# Fitting a minibinder to a mixed surface on a VapC toxin

A site that mixes hydrophobic and charged side chains poses two problems at once. A binder must cover the nonpolar surface closely, yet leave each nearby charge either solvated or paired. The site considered here, on a bacterial VapC family toxin of a type II toxin-antitoxin system, sets aromatic and aliphatic residues among lysines and glutamates.

Target sequence: MEDKYLIDTNVIIYYLDNRIPKQEIKKVEWIFKNSFNISTITKIEVLGWHKIKENEKKKIAQFINNAKVFYLDSSIEEKSIEIKQKNKIATPDTIIGATAILNNYIVVSRNYRDFTKIEGVRNYNPFENV

Starting minibinder, 66 residues: GINLLAIEYIFMTPAQRANFAASHEPGSEDREFLLERFAIRYEISAAEARRIVSDGPEEADRRLPQ

Structure prediction before any mutation:
């Protein structure tokens, strides 16, 4: 029984920019291949990233198409409301945290987002030992 | 900049990765990047990665896990 993951925007952006620490690349790539789950928030943030050039859009979209995308359904919405009531954090982070809790996913993120403050969210930070 | 080689590489077999690296000019930045990722992925030395890529896709499939 292996852990399952939900990948946040910053990890995908750093991967595209070749900034994932070398010692973590194998694990990050394993996650992309075997547990590539993202929130619709993450999909919007990656595909909407202004640094993507026109000639890169198709390949990056094809890469993101390998992900299972979690949309804001009623269960994620209700959990997000609970989290928002308990924490002064941004709504995108509550949605990511809610998705992770409901699916028992580990969030893959550098810890720049407020969702790490959410009780019950587990985190893998590929930059922890940098 | 954005490095599209990495996202093309993730879903390849060892044979496909060896061919992908070999399709780039010897000594080019792209080939060196792919060789480094080959070594990292399969936990082998840089010298062994170069040897396997040079020996061809059948050797890559024989030597390395899918």
């Amino acid at each position: 029984m292996e852990d399952k993951y939900l990948i946040d925007t910053n990890v995908i952006i750093y991967y595209l920019d070749n900034r994932i620490p070398k010692q973590e690349i194998k694990k990050v790539e394993w996650i992309f291949k075997n547990s590539f789950n993202i929130s619709t928030i993450t999909k919007i943030e990656v595909l909407g990233w202004h640094k993507i050039k026109e000639n890169e859009k198709k390949k990056i979209a094809q890469f993101i198409n390998n992900a299972k995308v979690f949309y804001l359904d009623s269960s994620i919405e209700e959990k997000s409301i609970e989290i928002k009531q308990k924490n002064k954090i941004a709504t995108p982070d509550t949605i990511i945290g809610a998705t992770a809790i409901l699916n028992n996913y580990i969030v893959v993120s550098r810890n720049y987002r407020d969702f790490t403050k959410i009780e019950g969210v587990r985190n893998y930070n590929p930059f922890e030992n940098v | 900049g954005i490095n599209l080689l990495a996202i093309e590489y993730i879903f390849m077999t060892p044979a496909q990765r060896a061919n992908f690296a070999a399709s780039h000019e010897p000594g080019s930045e792209d080939r060196e990047f792919l060789l480094e990722r080959f070594a990292i992925r399969y936990e082998i030395s840089a010298a062994e990665a170069r040897r396997i890529v040079s020996d061809g896709p059948e050797e890559a499939d024989r030597r390395l896990p899918q």

All structures and binding outcomes below are computed predictions, not measurements.

In the starting model, the binder's helix 1 and its flanking loops cover a hydrophobic patch that includes target Tyr15, Leu16, Ile60 and Phe63. Helix 3 faces a more polar stretch, from target Asn18 to Lys33. Each trial makes one substitution in the best design so far, called the reference, and is judged against it.

## The amino-terminal segment and helix 3

Trial 1 makes Gly1Lys at the binder's amino terminus, where glycine only grazes target Leu16 and Asp17. The mutant is classed as affinity-neutral in the prediction and is not kept. Lys1 forms a backbone hydrogen bond with target Asp17, which apparently adds little at the end of a chain.

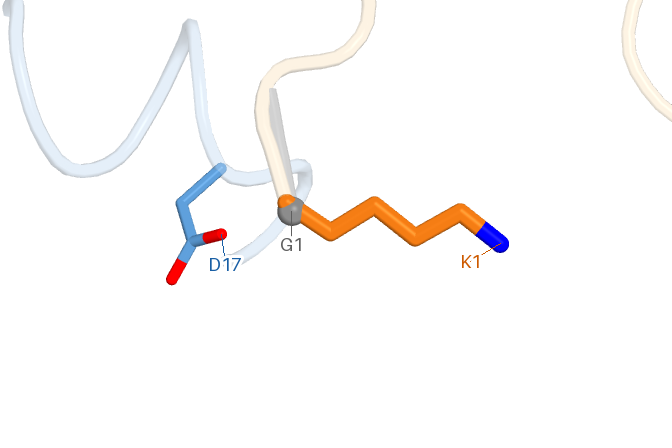
Gly1Lys beside target Asp17, with the old side chain gray, the new one orange and target residues blue. These views use one predicted model apiece and draw its polar contacts as dashes; the text goes by what most predictions agree on, which may be fewer bonds.

Trial 2, Glu36Asp, shortens a helix 3 side chain that lies against target Lys22 and forms a salt bridge with it. With this substitution, binding is expected to stay about the same, and the reference stands. Asp36 gives up the packing but retains the bridge, suggesting that the extra methylene matters little.

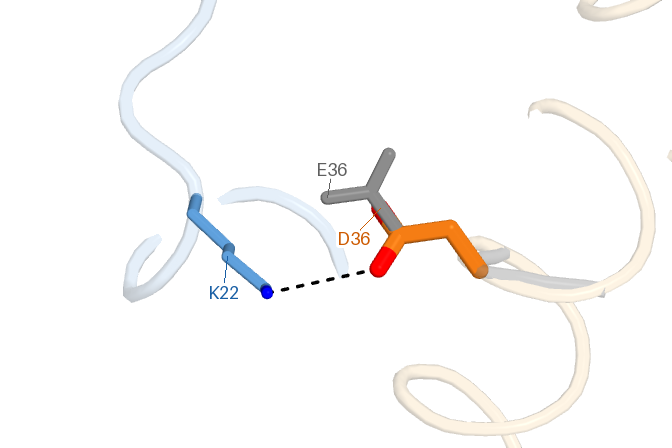
Glu36Asp with target Lys22.

Trial 3, Ile10Asn, alters the loop after helix 1, where isoleucine nestles among target Tyr15, Glu29, Phe32 and Phe63. Predicted recognition of the target is far poorer. The variant cannot be placed reliably on the toxin, so its contacts are unknown. A polar amide is probably a poor replacement for hydrocarbon among aromatic rings.

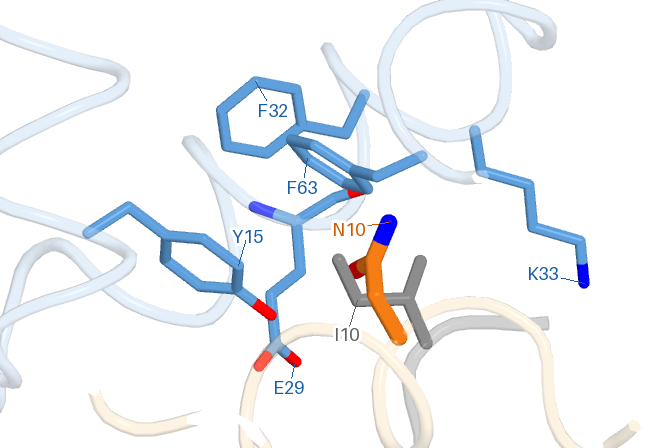
Ile10Asn with target Tyr15, Glu29, Phe32, Lys33 and Phe63.

Trial 4, Leu4Tyr, replaces a helix 1 leucine that rests on target Glu56, Lys59 and Ile60. The prediction flags a loss of affinity. Tyr4 still meets Glu56 and Lys59, but neither it nor binder Ile7 packs against target Ile60. The larger ring may prevent the helix from seating closely.

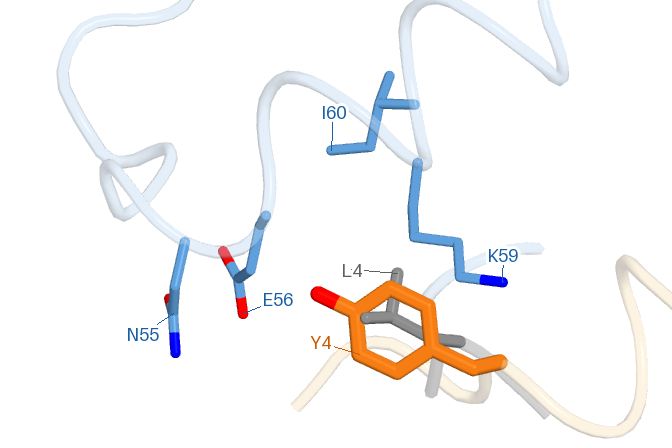
Leu4Tyr with target Asn55, Glu56, Lys59 and Ile60.

Trial 5 makes Arg37Lys in helix 3. On the target, this arginine hydrogen-bonds to Asn18, lies against Ile25 and pairs with Glu29. The computed classification is affinity-reducing. Lys37 keeps only the salt bridge, and binder Ile40 also loses target Ile25. Charge alone seems insufficient without the reach and multiple hydrogen-bond donors of arginine.

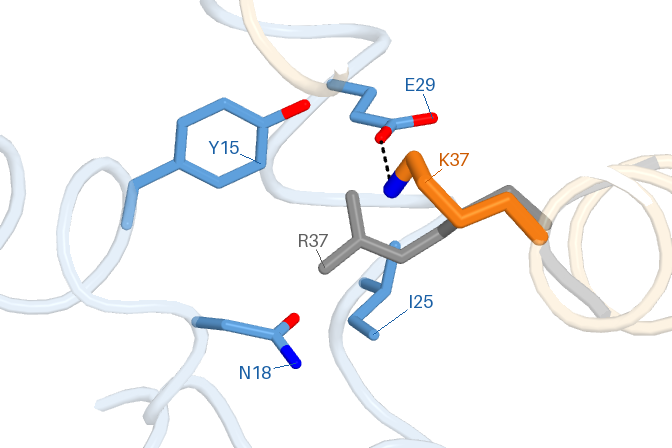
Arg37Lys with target Tyr15, Asn18, Ile25 and Glu29.

## Beyond the rim of the interface

Trial 6, His24Tyr, changes a binder loop residue that has no persistent contact with the target. If tyrosine is introduced, binding is predicted to improve, and this variant becomes the reference. Tyr24 likewise stays clear of the toxin, while binder Ile10 loses its packing against target Tyr15. The contacts do not explain the gain.

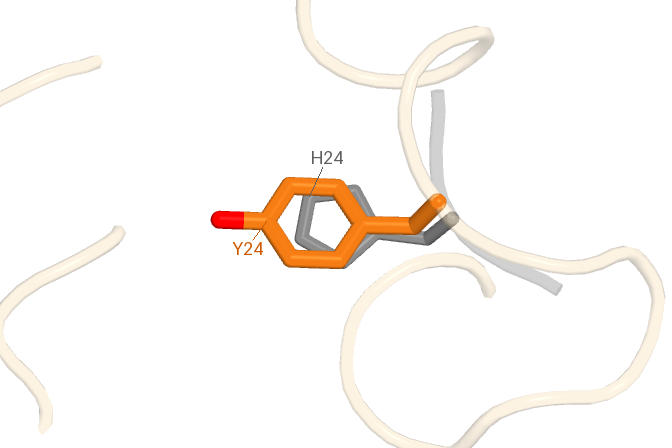
His24Tyr, with no target residue near enough to draw.

Trial 7, Arg63Tyr, falls in helix 5, where the arginine has no regular partner on the target. Modelled recognition is better, and the substitution is carried forward. Tyr63 makes no lasting contact itself, but binder Tyr9 now packs against and hydrogen-bonds to target Glu29, and binder Ile10 regains target Tyr15. The benefit may be indirect, through the seating of helix 1.

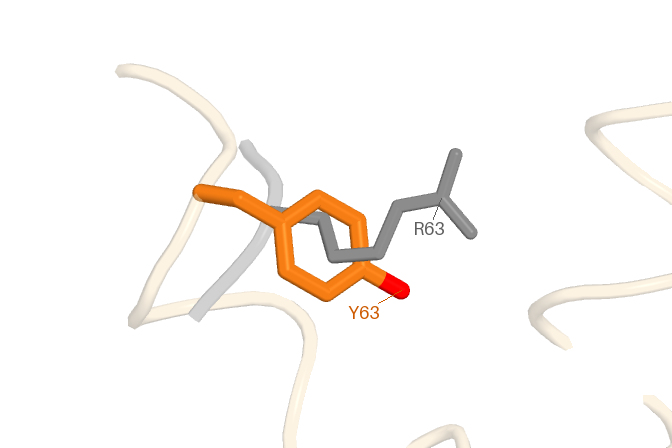
Arg63Tyr, with no target residue within drawing distance.

## Helix 1 and the adjoining loop

Trial 8, Ala6Val, enlarges a helix 1 residue that touches target Tyr15 and hydrogen-bonds to it through the backbone. The calculation flags a large affinity loss. Val6 still touches the tyrosine, but the hydrogen bond is gone. Binder Ile7 also loses target Tyr15, and binder Ile2 loses target Ile52 and Ile60. A branched side chain probably wedges this close approach apart.

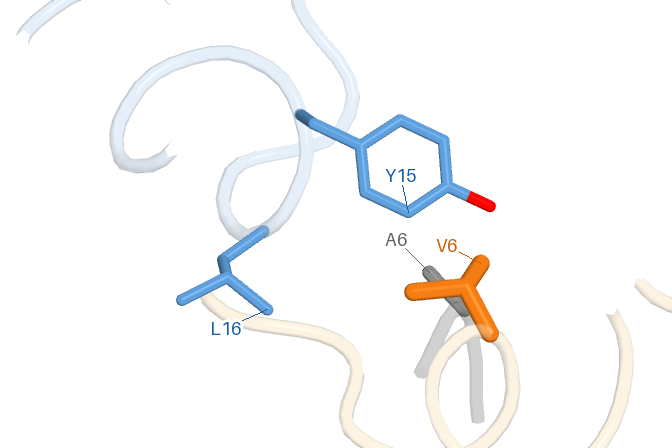
Ala6Val with target Tyr15 and Leu16.

Trial 9, Glu8Gln, neutralizes a helix 1 glutamate that lies along target Lys59 in a salt bridge. The mutant is predicted to be affinity-reducing. Gln8 keeps the packing and hydrogen-bonds to the lysine, while binder Tyr9 loses its hydrogen bond to target Glu29. A neutral amide appears to replace the ion pair only in part.

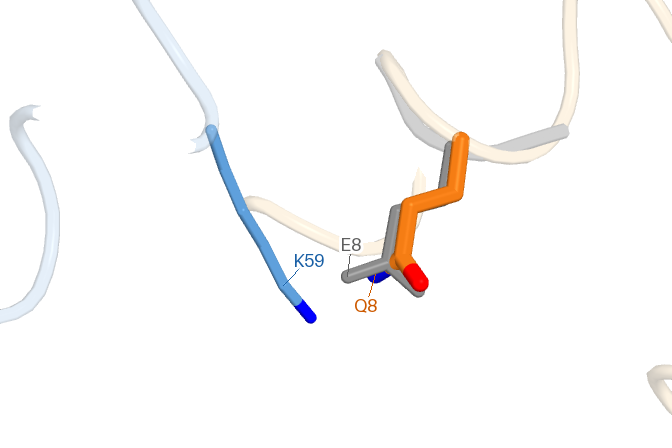
Glu8Gln with target Lys59.

Trial 10, Ile7Leu, exchanges isomers at a helix 1 position surrounded by target Tyr15, Leu16, Lys59, Ile60 and Phe63. With leucine here, binding is expected to weaken greatly. Leu7 has the same neighbors, yet binder Tyr9 loses both its packing and its hydrogen bond with target Glu29. Moving the branch point may shift the helix: the same partners do not guarantee the same fit.

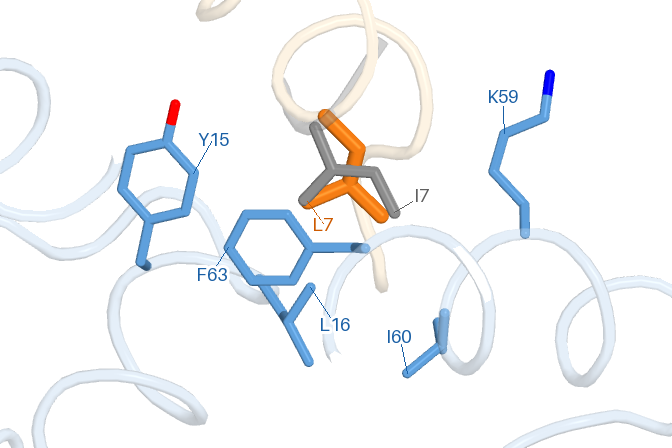
Ile7Leu with target Tyr15, Leu16, Lys59, Ile60 and Phe63.

Trial 11, Phe11Ala, removes a ring in the adjoining loop that leans on target Lys33, Phe63 and Asn66. In this variant, predicted recognition is far poorer. Ala11 holds no steady contact, and the rest of the interface is unchanged, so the lost ring packing is the likely cause.

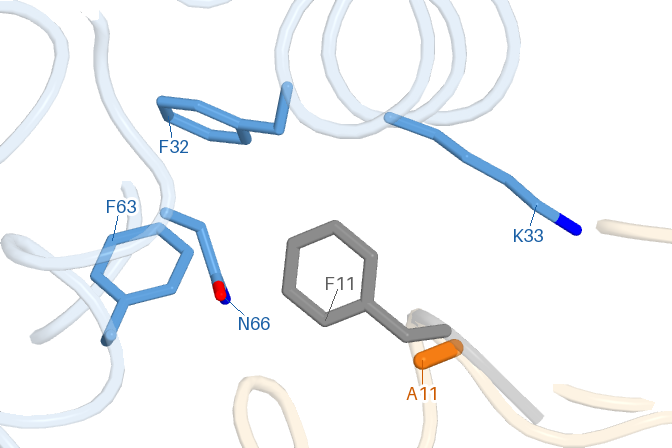
Phe11Ala with target Phe32, Lys33, Phe63 and Asn66.

## The helix 3 edge and the surroundings of target Glu29

Trial 12, Ile44Val, trims a residue in the loop after helix 3 that makes no sustained target contact. The prediction flags an affinity gain, and Val44 joins Tyr24 and Tyr63 in the reference. Valine does not engage the toxin either, and binder Ile10 loses target Phe63. These contacts leave the improvement unexplained.

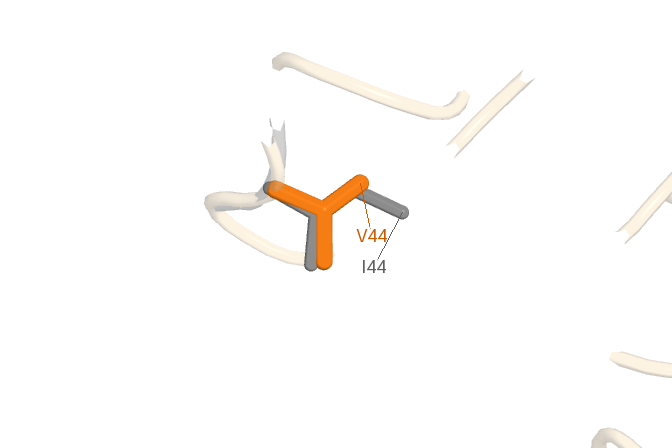
Ile44Val, with no target residue close enough to show.

Trial 13, Arg37Ala, truncates the helix 3 arginine that spans target Asn18, Ile25 and Glu29. The computed classification is strongly affinity-reducing. Ala37 reaches none of them. Binder Tyr9 also releases target Glu29, and binder Ile10 trades target Tyr15 for Lys33. Together with the lysine variant, this suggests that the salt bridge and the arginine's other contacts both contribute.

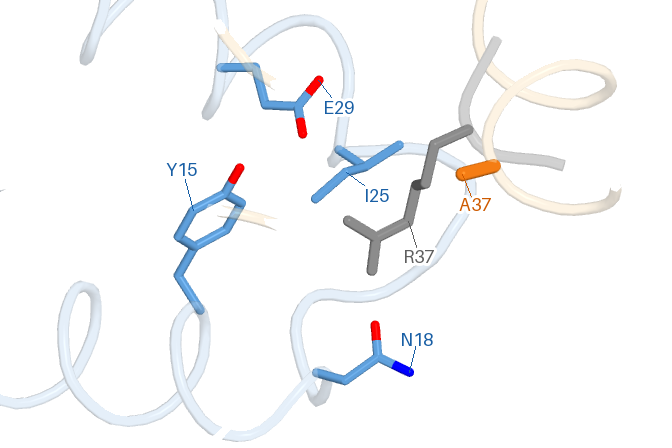
Arg37Ala with target Tyr15, Asn18, Ile25 and Glu29.

Trial 14, Tyr9Asn, replaces the helix 1 tyrosine that rests against target Glu29 and hydrogen-bonds to it. If asparagine is introduced, binding is predicted to weaken sharply. Asn9 finds no stable partner, although binder Ile10 recovers target Phe63. Asparagine can donate hydrogen bonds but is probably too short to span this gap.

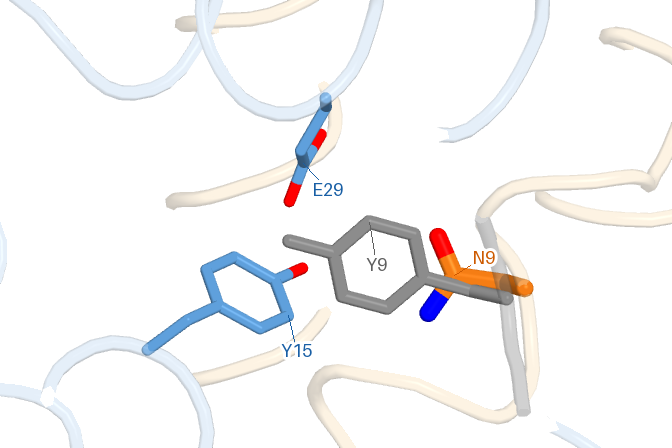
Tyr9Asn with target Tyr15 and Glu29.

## Around target Lys33 and Lys59

Trial 15, Phe11Thr, puts a small branched residue in place of the loop ring that meets target Lys33, Phe63 and Asn66. Modelled recognition is poorer. Thr11 merely brushes target Asn66, and binder Ile10 loses target Glu29. Like alanine, threonine seems too small to cover this surface.

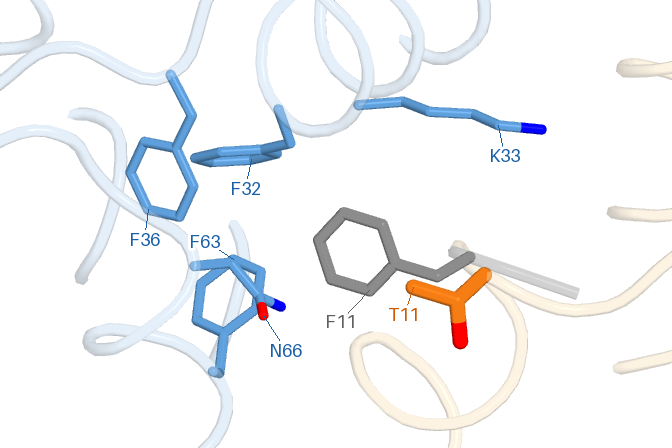
Phe11Thr with target Phe32, Lys33, Phe36, Phe63 and Asn66.

Trial 16, Glu8Ala, cuts back the helix 1 side chain that packs and pairs with target Lys59. The calculation flags a large loss of affinity. Ala8 no longer engages the target, binder Leu4 loses target Ile60, and binder Tyr9 loses its hydrogen bond to target Glu29. New packing by binder Ile2 and Ile10 does not compensate. The milder penalty for glutamine, though against an earlier reference, suggests that reach matters as well as charge.

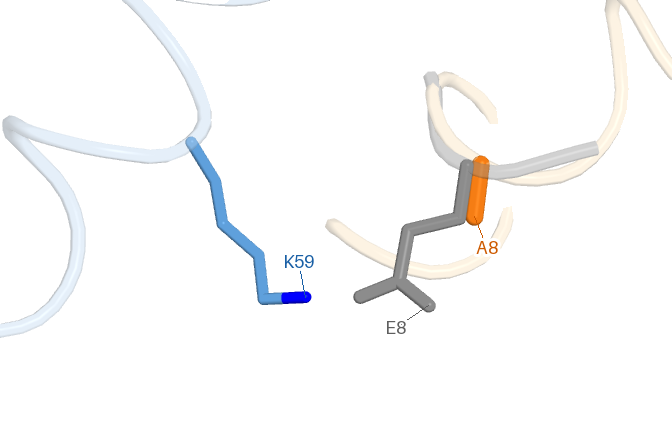
Glu8Ala with target Lys59.

Trial 17, Arg17Phe, changes a helix 2 arginine that only skims target Glu29. The mutant is classed as affinity-enhancing in the prediction and becomes the reference. Phe17 has no steady target contact. However, binder Tyr9 gains a hydrogen bond to target Tyr15, and binder Ile2 and Ile10 gain packing against target Leu16 and Lys33, respectively, while binder Ile7 loses target Lys59. Removing a positive charge near a lysine-rich surface may help, since binder Arg17 lies close to target Lys33 in the starting model.

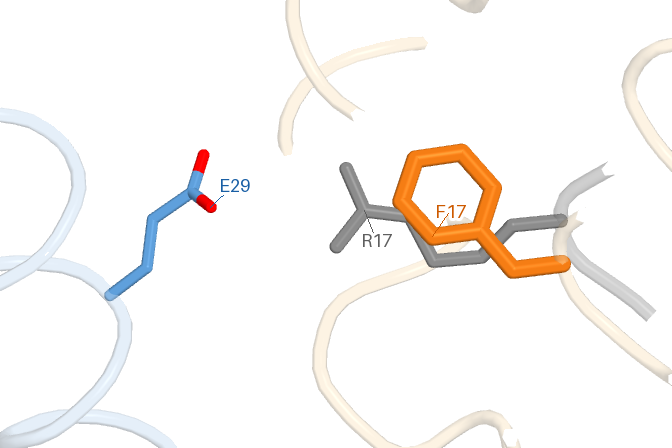
Arg17Phe with target Glu29.

## The interface as a whole

The best design carries Arg17Phe, His24Tyr, Ile44Val and Arg63Tyr. It is predicted to bind far better than the starting design, and its interface is modelled with confidence.

Final sequence: GINLLAIEYIFMTPAQFANFAASYEPGSEDREFLLERFAIRYEVSAAEARRIVSDGPEEADRYLPQ

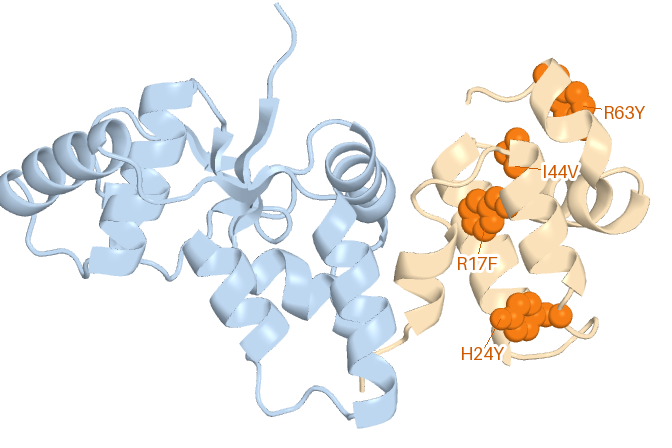
The final complex, with the target pale blue, the binder pale orange and side chains that differ from the start as orange spheres.

On the hydrophobic patch, the predictions favor closely fitted binder side chains: leucine at position 4, a small alanine at 6, isoleucines at 7 and 10, and a large ring at 11. Binder Ile2 extends this packing to target Trp49 and Ile52, although no trial tests it. Around the patch they favor long side chains with complementary polar ends: binder Glu8 for target Lys59, and binder Tyr9 and Arg37 for target Glu29. Binder position 36 accepts either acid, and position 1 accepts glycine or lysine.

The changes to avoid, according to these models, are added bulk at binder positions 4 and 6, altered branching at 7, a polar amide at 10, loss of charge at 8, and shorter side chains at 8, 9, 11 or 37. Every predicted gain comes from a position with little or no direct contact. For this target, the predictions therefore favor preserving the central contacts and varying the scaffold around them.